The target was a DUF3768 domain-containing protein from Alphaproteobacteria.

Target sequence: MISETLTRAEQIARLNDRARQGLDRTALVNFTRACLAEFCSDDTPSGLLAQAEMMKAMRQHAFVNDAHGERDFGQMTFHDTPVWFKIDYYDIDLEYGSEDPADASITRRVITIMLPSDY

Starting minibinder sequence: RRLLRVFGIYSSVVEPNPDDPDGDEYRVFLPDPDGGPDDYIEIVISKSELDILIERPAEMFPVVRERIAAA

Every structure and outcome described here was computed, and none rests on a binding measurement.

## Mutant 1: I9N

The binder loop swap I9N was predicted to bind far better than the starting design and was carried forward. Isoleucine had only grazed target R33, and asparagine stayed just as marginal, near target T32 and R33. Binder P16 gained a contact with target T26, but the contacts did not explain so large a gain.

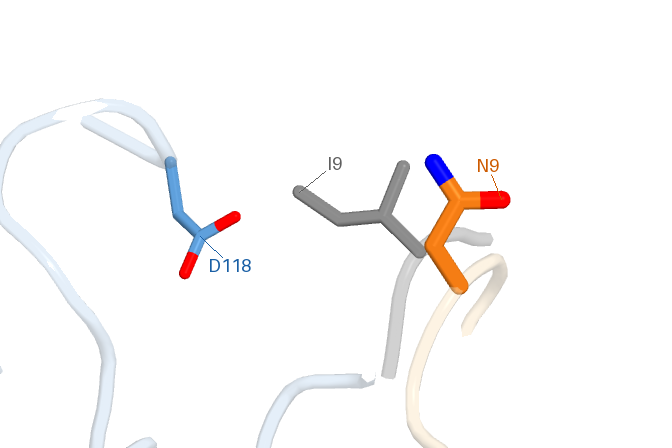
The I9N swap with target D118, showing the old side chain in gray, the new one in orange and the target in blue. Throughout, dashed lines are the polar contacts of just the one model drawn; the text counts only contacts that most of the models share.

## Mutant 2: V14F+K47R

V14F+K47R was favored by the calculation and became the best design so far. In the binder's first strand, V14 had offered only a backbone hydrogen bond to target V29. Phenylalanine kept that bond and laid its ring against target V29, F31, L48, Q51 and M55. In the second helix, binder R47 bonded to the backbone of target G22 and lay against target R25, as lysine had. Covering the largely hydrophobic patch was the likelier source of the gain, although neither swap was tested alone.

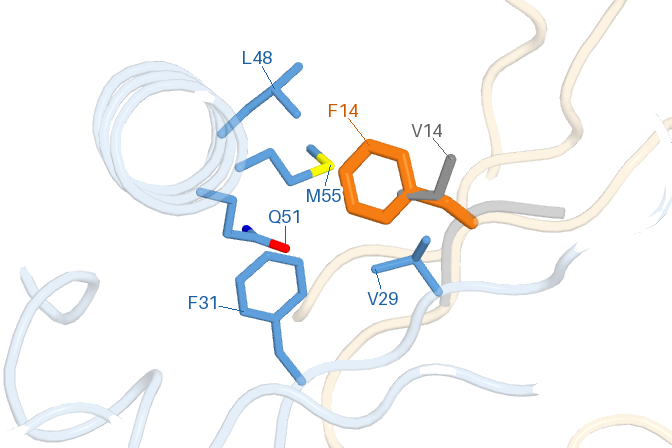
The V14F swap among target V29, F31, L48, Q51 and M55.

## Mutant 3: S12Q+I54Q

S12Q+I54Q was predicted to bind far more weakly and was dropped. Binder Q12, in the first strand, retained serine's hydrogen bonds to target F31 and Q51. In the second helix, binder I54 had rested against target A52, M55, K56 and R59, whereas glutamine held only A52 and K56. Lost hydrophobic contact may have been responsible, but the added bulk at position 12 could not be ruled out.

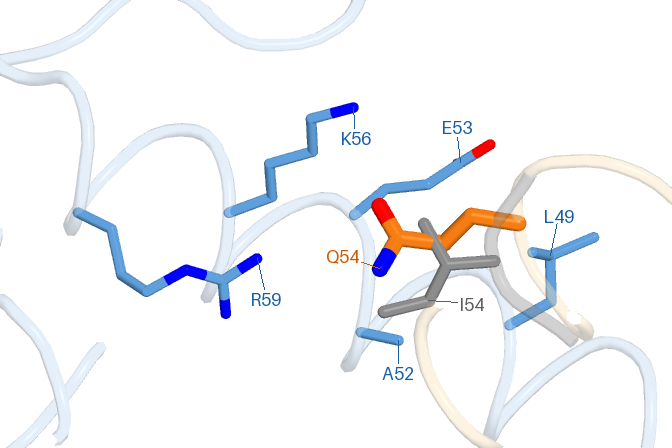
The I54Q swap near target A52, K56 and R59, with the old binder laid onto the new pose.

## Mutant 4: F14W

With F14W, the binder was predicted to bind more tightly, and this became the best design so far. Tryptophan preserved the backbone bond to target V29 and the nonpolar contacts with target V29, F31, L48 and M55, while adding a hydrogen bond to target Q51. Its broad ring and NH donor probably suited a greasy patch with a polar edge. Elsewhere, binder N9 gained a hydrogen bond to target R33.

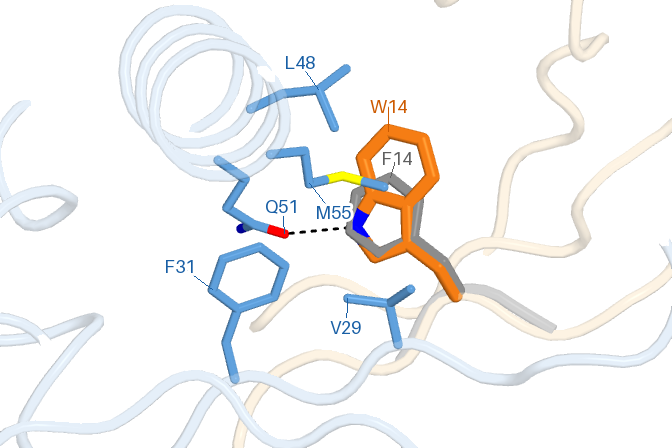
The F14W swap with target V29, F31, L48, Q51 and M55.

## Mutant 5: W14Y+I68Y

W14Y+I68Y was expected to reduce affinity and was not kept. Binder Y14 still hydrogen-bonded to target Q51, but its smaller ring no longer lay against target V29 or L48. In the third helix, binder Y68 met only target S46, where isoleucine had covered target T44, P45 and L48. Both swaps gave up nonpolar contact, so either could have contributed.

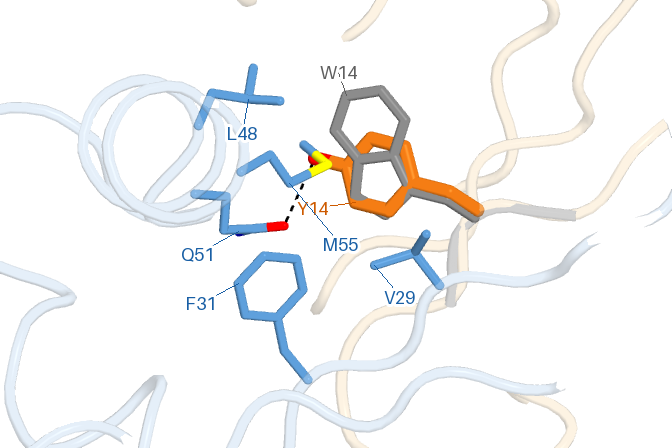
The W14Y swap beside target V29, F31, L48, Q51 and M55.

## Mutant 6: D24Y

The loop swap D24Y left predicted binding about the same, so aspartate stayed. Binder D24 had formed a salt bridge with target R25, and tyrosine instead leaned on that arginine and hydrogen-bonded to it. Neighboring binder G23 lost its backbone bond to the same residue. The gains and losses appeared to balance.

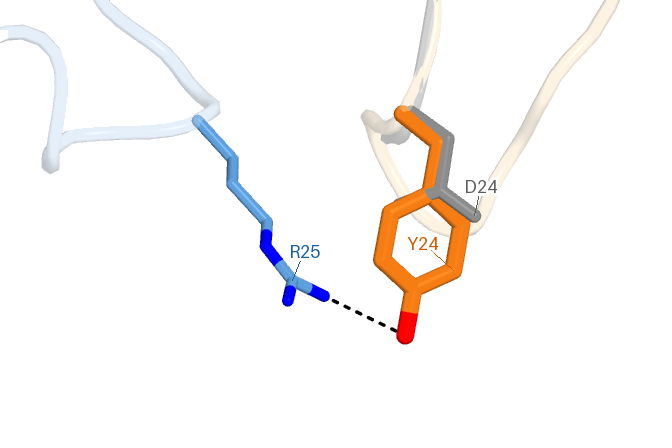
The D24Y swap next to target R25.

## Mutant 7: S11L+L53W

S11L+L53W was strongly disfavored by the calculation and was discarded. Binder S11, in a loop, had made a backbone bond with target F31 and touched target R33 and L36. Binder L53, in the second helix, had sat against target L49 and A52. The mutant could not be placed reliably on the target, leaving its contacts unknown. Crowding by either larger side chain was only a possible explanation.

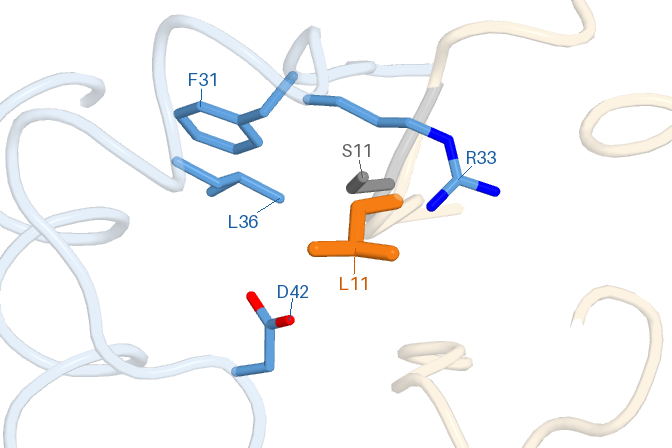
The S11L swap with target F31, R33, L36 and D42.

## Mutant 8: N9D+P16N

N9D+P16N was predicted to bind about as well as the best design so far and was not adopted. Binder D9 lost asparagine's hydrogen bond to target R33 and formed no salt bridge in return. In the first strand, binder P16 had lain along target T26, A27 and L28, while asparagine touched target R25 instead. New contacts elsewhere, including binder V13 with target L28, may have compensated.

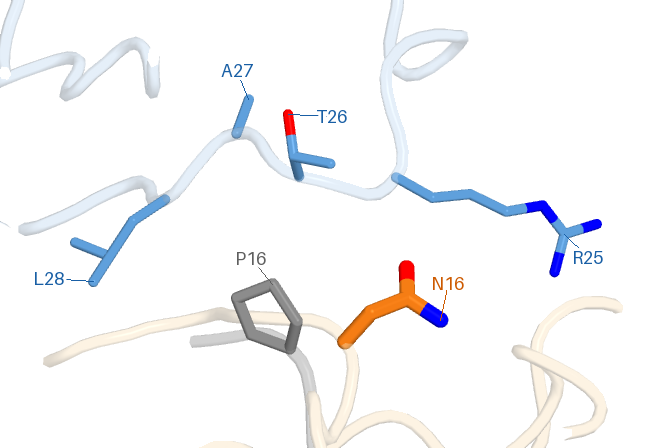
The P16N swap alongside target R25, T26, A27 and L28.

## Mutant 9: P16E

P16E was predicted to bind worse, and proline was retained. Glutamate traded the contacts with target T26, A27 and L28 for a salt bridge to target R25, and binder E15 gained another to target R108. These charge pairs apparently did not offset the losses, which included the bond from binder N9 to target R33. Because asparagine had shed the same proline contacts in a mutant with no net penalty, their loss was an incomplete explanation.

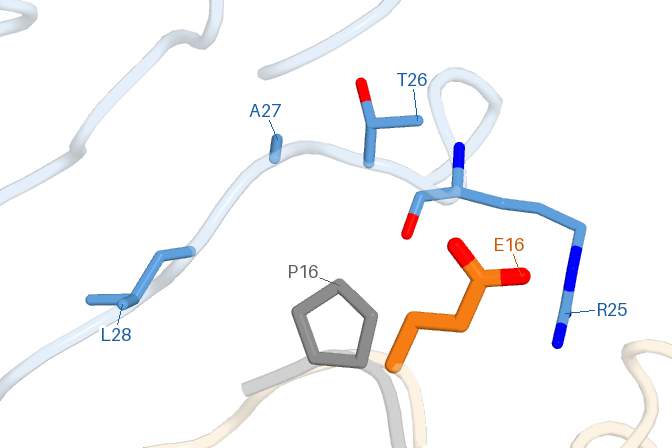
The P16E swap near target R25, T26, A27 and L28.

## Mutant 10: W14I

The single swap W14I was expected to reduce affinity, so tryptophan stayed. Isoleucine maintained the backbone bond to target V29, but its side chain reached only target M55, leaving target F31 and L48 and the hydrogen bond to target Q51 behind. Hydrophobic character alone seemed insufficient without the reach of a large ring.

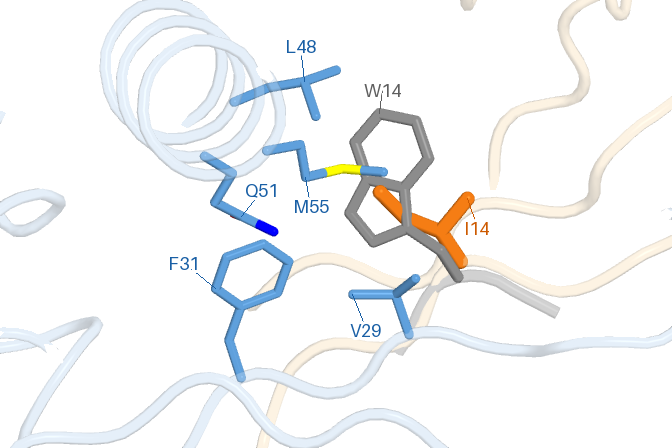
The W14I swap among target V29, F31, L48, Q51 and M55.

## Mutant 11: R47L

R47L was neither favored nor disfavored by the calculation, and arginine remained. Leucine gave up the hydrogen bond to the backbone of target G22 and the contact with target R25, merely brushing target R59. It also removed a positive charge from beside target R25, which may have repaid the lost bond.

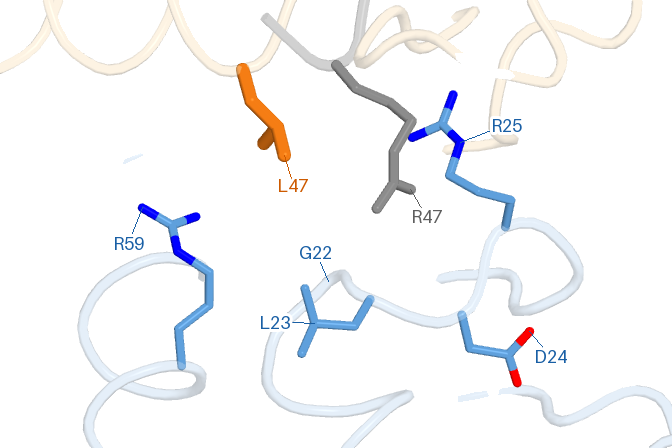
The R47L swap with target G22, R25 and R59.

## Mutant 12: G23D+F61W

The pair G23D+F61W was predicted to bind more weakly and was set aside. Binder D23 kept the loop's backbone bond to target R25. In the third helix, binder W61 met target P45, S46 and L49, just as phenylalanine had. These unchanged contacts did not explain the result, though others were lost farther away, such as binder P16 with target L28.

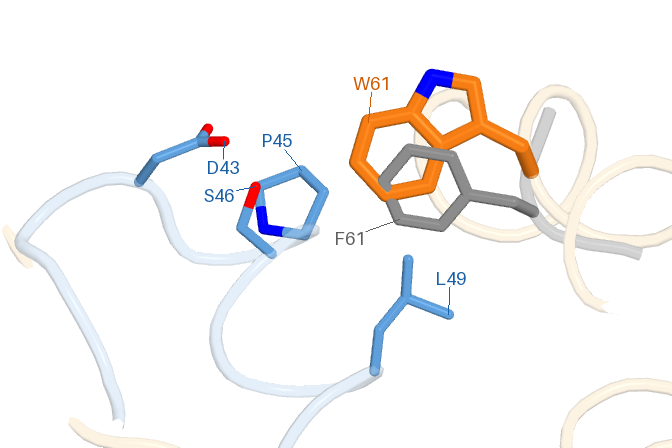
The F61W swap beside target D43, P45, S46 and L49.

## Mutant 13: F61R

F61R was disfavored by the calculation and went no further. Arginine left the target surface of P45, S46 and L49 and touched target D43, without forming a salt bridge. A charged side chain was probably a poor replacement for a nonpolar one over the target's proline and leucine.

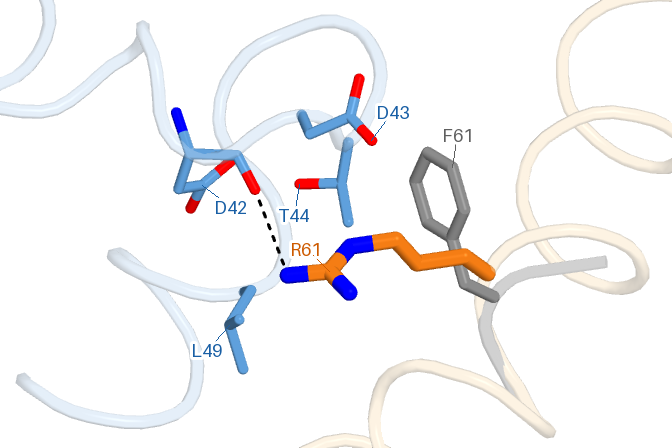
The F61R swap near target D43, T44 and L49, with the old binder laid onto the new pose.

## Mutant 14: I54V+F61L

I54V+F61L was expected to enhance affinity and became the best design so far. Both side chains shrank while remaining hydrophobic. Binder V54 kept target A52 and exchanged target K56 and R59 for E53, while binder L61 retained only target P45. Elsewhere, binder S11 gained a hydrogen bond to target N30 and a contact with target T32. Smaller residues may have let the binder settle differently, but their separate effects were not resolved.

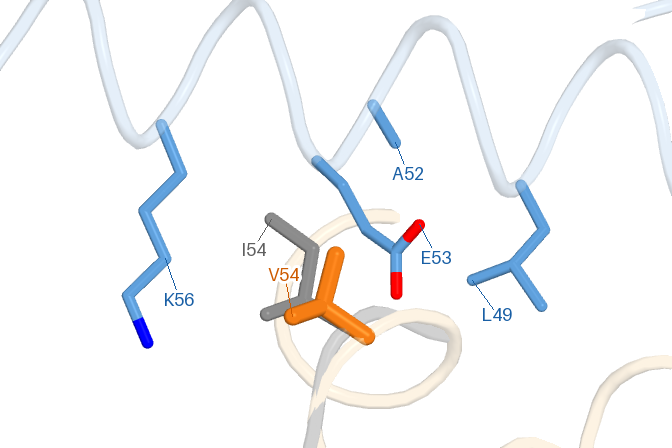
The I54V swap with target A52, E53 and K56, the old binder laid onto the new pose.

## Mutant 15: V13I+W14Y

V13I+W14Y was predicted to bind far worse and was rejected. Binder I13 made firmer contact with target N30 than valine had. Binder Y14 kept the hydrogen bonds to target V29 and Q51 but lost target L48 and A52, and binder S11 and S12 both lost their bonds to target N30. Tyrosine's repeated failure to reach target L48 suggested it was the cause, although it was never tested alone.

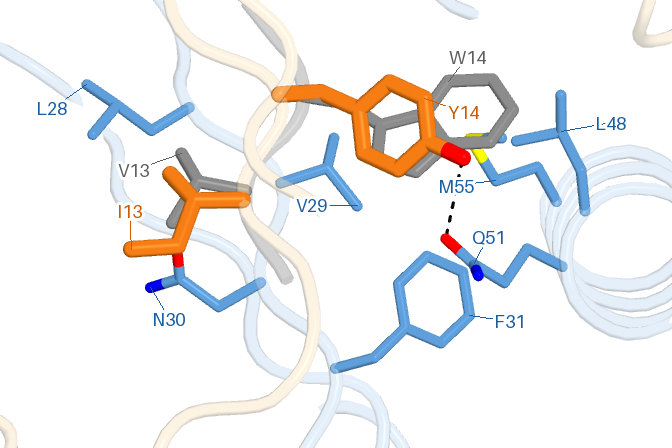
The V13I+W14Y swaps among target V29, N30, F31, L48, Q51 and M55.

## Mutant 16: S11D+I68L

With S11D+I68L, the binder was predicted to bind more weakly, and neither swap was kept. Binder D11 lost serine's hydrogen bond to target N30 and only skimmed target T32 and R33, despite the arginine's opposite charge. Binder L68 preserved the contacts with target T44 and P45, but nearby binder R65 lost its salt bridge to target D43. Either region could have accounted for the decline.

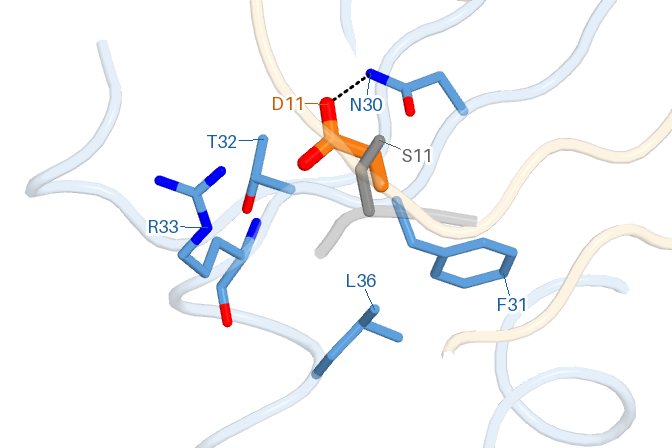
The S11D swap alongside target N30, T32 and R33.

## Mutant 17: P33A+L61Q

P33A+L61Q was disfavored by the calculation and was not carried forward. Binder P33, in a loop, had scarcely reached target T44, and alanine made no lasting contact. Binder Q61 hovered near target P45, S46 and L49 without leucine's hold on the proline, and binder L30 lost target L48. As with arginine, polarity at position 61 was a plausible cause, though removing the binder's proline might also have loosened its loop.

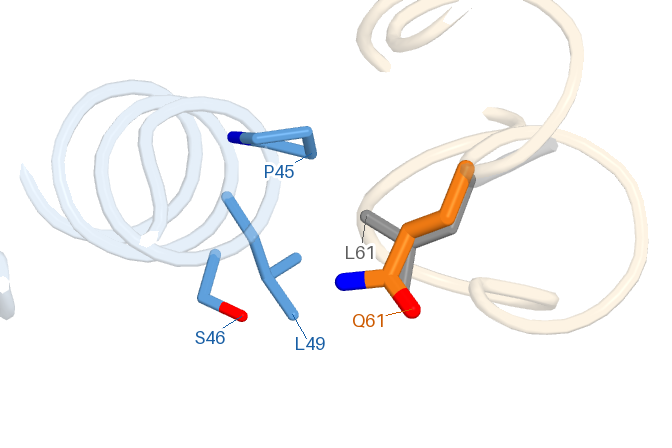
The L61Q swap beside target P45, S46 and L49.

## Mutant 18: V13I+P16Y

V13I+P16Y was expected to reduce affinity and was dropped. Binder I13 stayed at the fringe of the interface, like valine. Binder Y16 kept proline's contact with target R25 and added one with target D24, plus a hydrogen bond to the backbone of target G22. However, binder S12 and D20 lost backbone bonds to target N30 and R25, respectively, which may have outweighed the additions. Neither swap could be singled out.

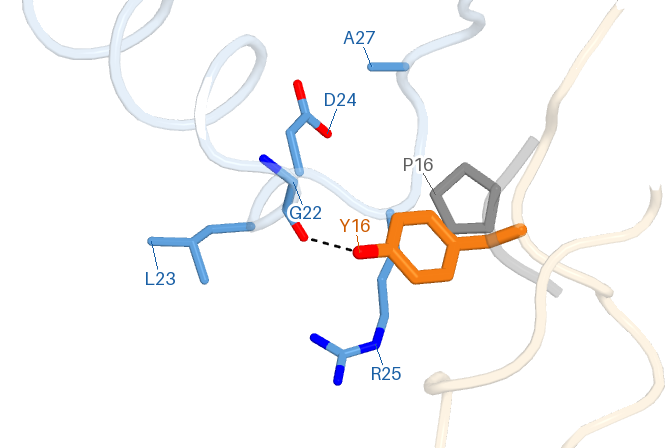
The P16Y swap with target G22, D24 and R25.

## The resulting design

The best design overall was mutant 14, which carried I9N+V14W+K47R+I54V+F61L. It was predicted to bind far better than the start, with a confidently modelled interface.

Final sequence: RRLLRVFGNYSSVWEPNPDDPDGDEYRVFLPDPDGGPDDYIEIVISRSELDILVERPAEMLPVVRERIAAA

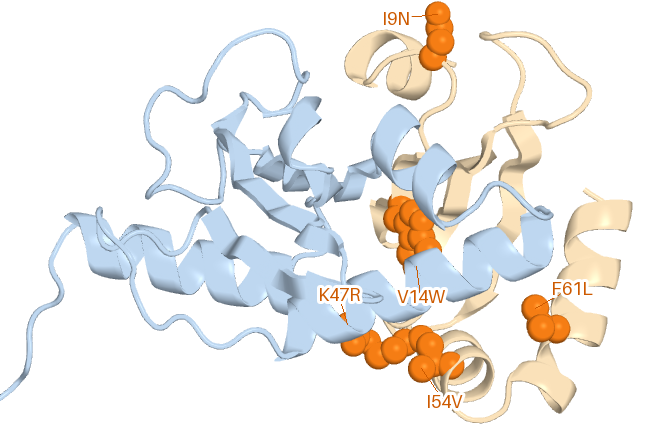
The final complex, with the target in pale blue, the binder in pale orange and side chains that differ from the start as orange spheres.

## What the target wanted

The predictions favored a binder strand whose positions 12 and 14 paired with the backbone of target F31 and V29. The clearest preference was for tryptophan at binder position 14, covering target F31, L48, A52 and M55 and hydrogen-bonding to target Q51. It outperformed phenylalanine and isoleucine directly, and both mutants with tyrosine there were disfavored.

On the binder's helices, the calculation favored modest hydrophobic side chains: V54 and L61, introduced together, joined L53, V64 and I68 over target P45, L48, L49 and A52. In the loop before the first strand, binder N9 was strongly preferred to isoleucine for unclear reasons. Serines were best retained at binder positions 11 and 12, though both were changed only in paired swaps. Binder positions 24 and 47 tolerated the alternatives tried.

The predictions argued against arginine at binder position 61 and glutamate at 16 and, less directly, against glutamine at 54 or 61 and tryptophan at 53 or 61. No mutant that added an acidic residue near target R25 or R33 improved predicted binding, even when a salt bridge formed.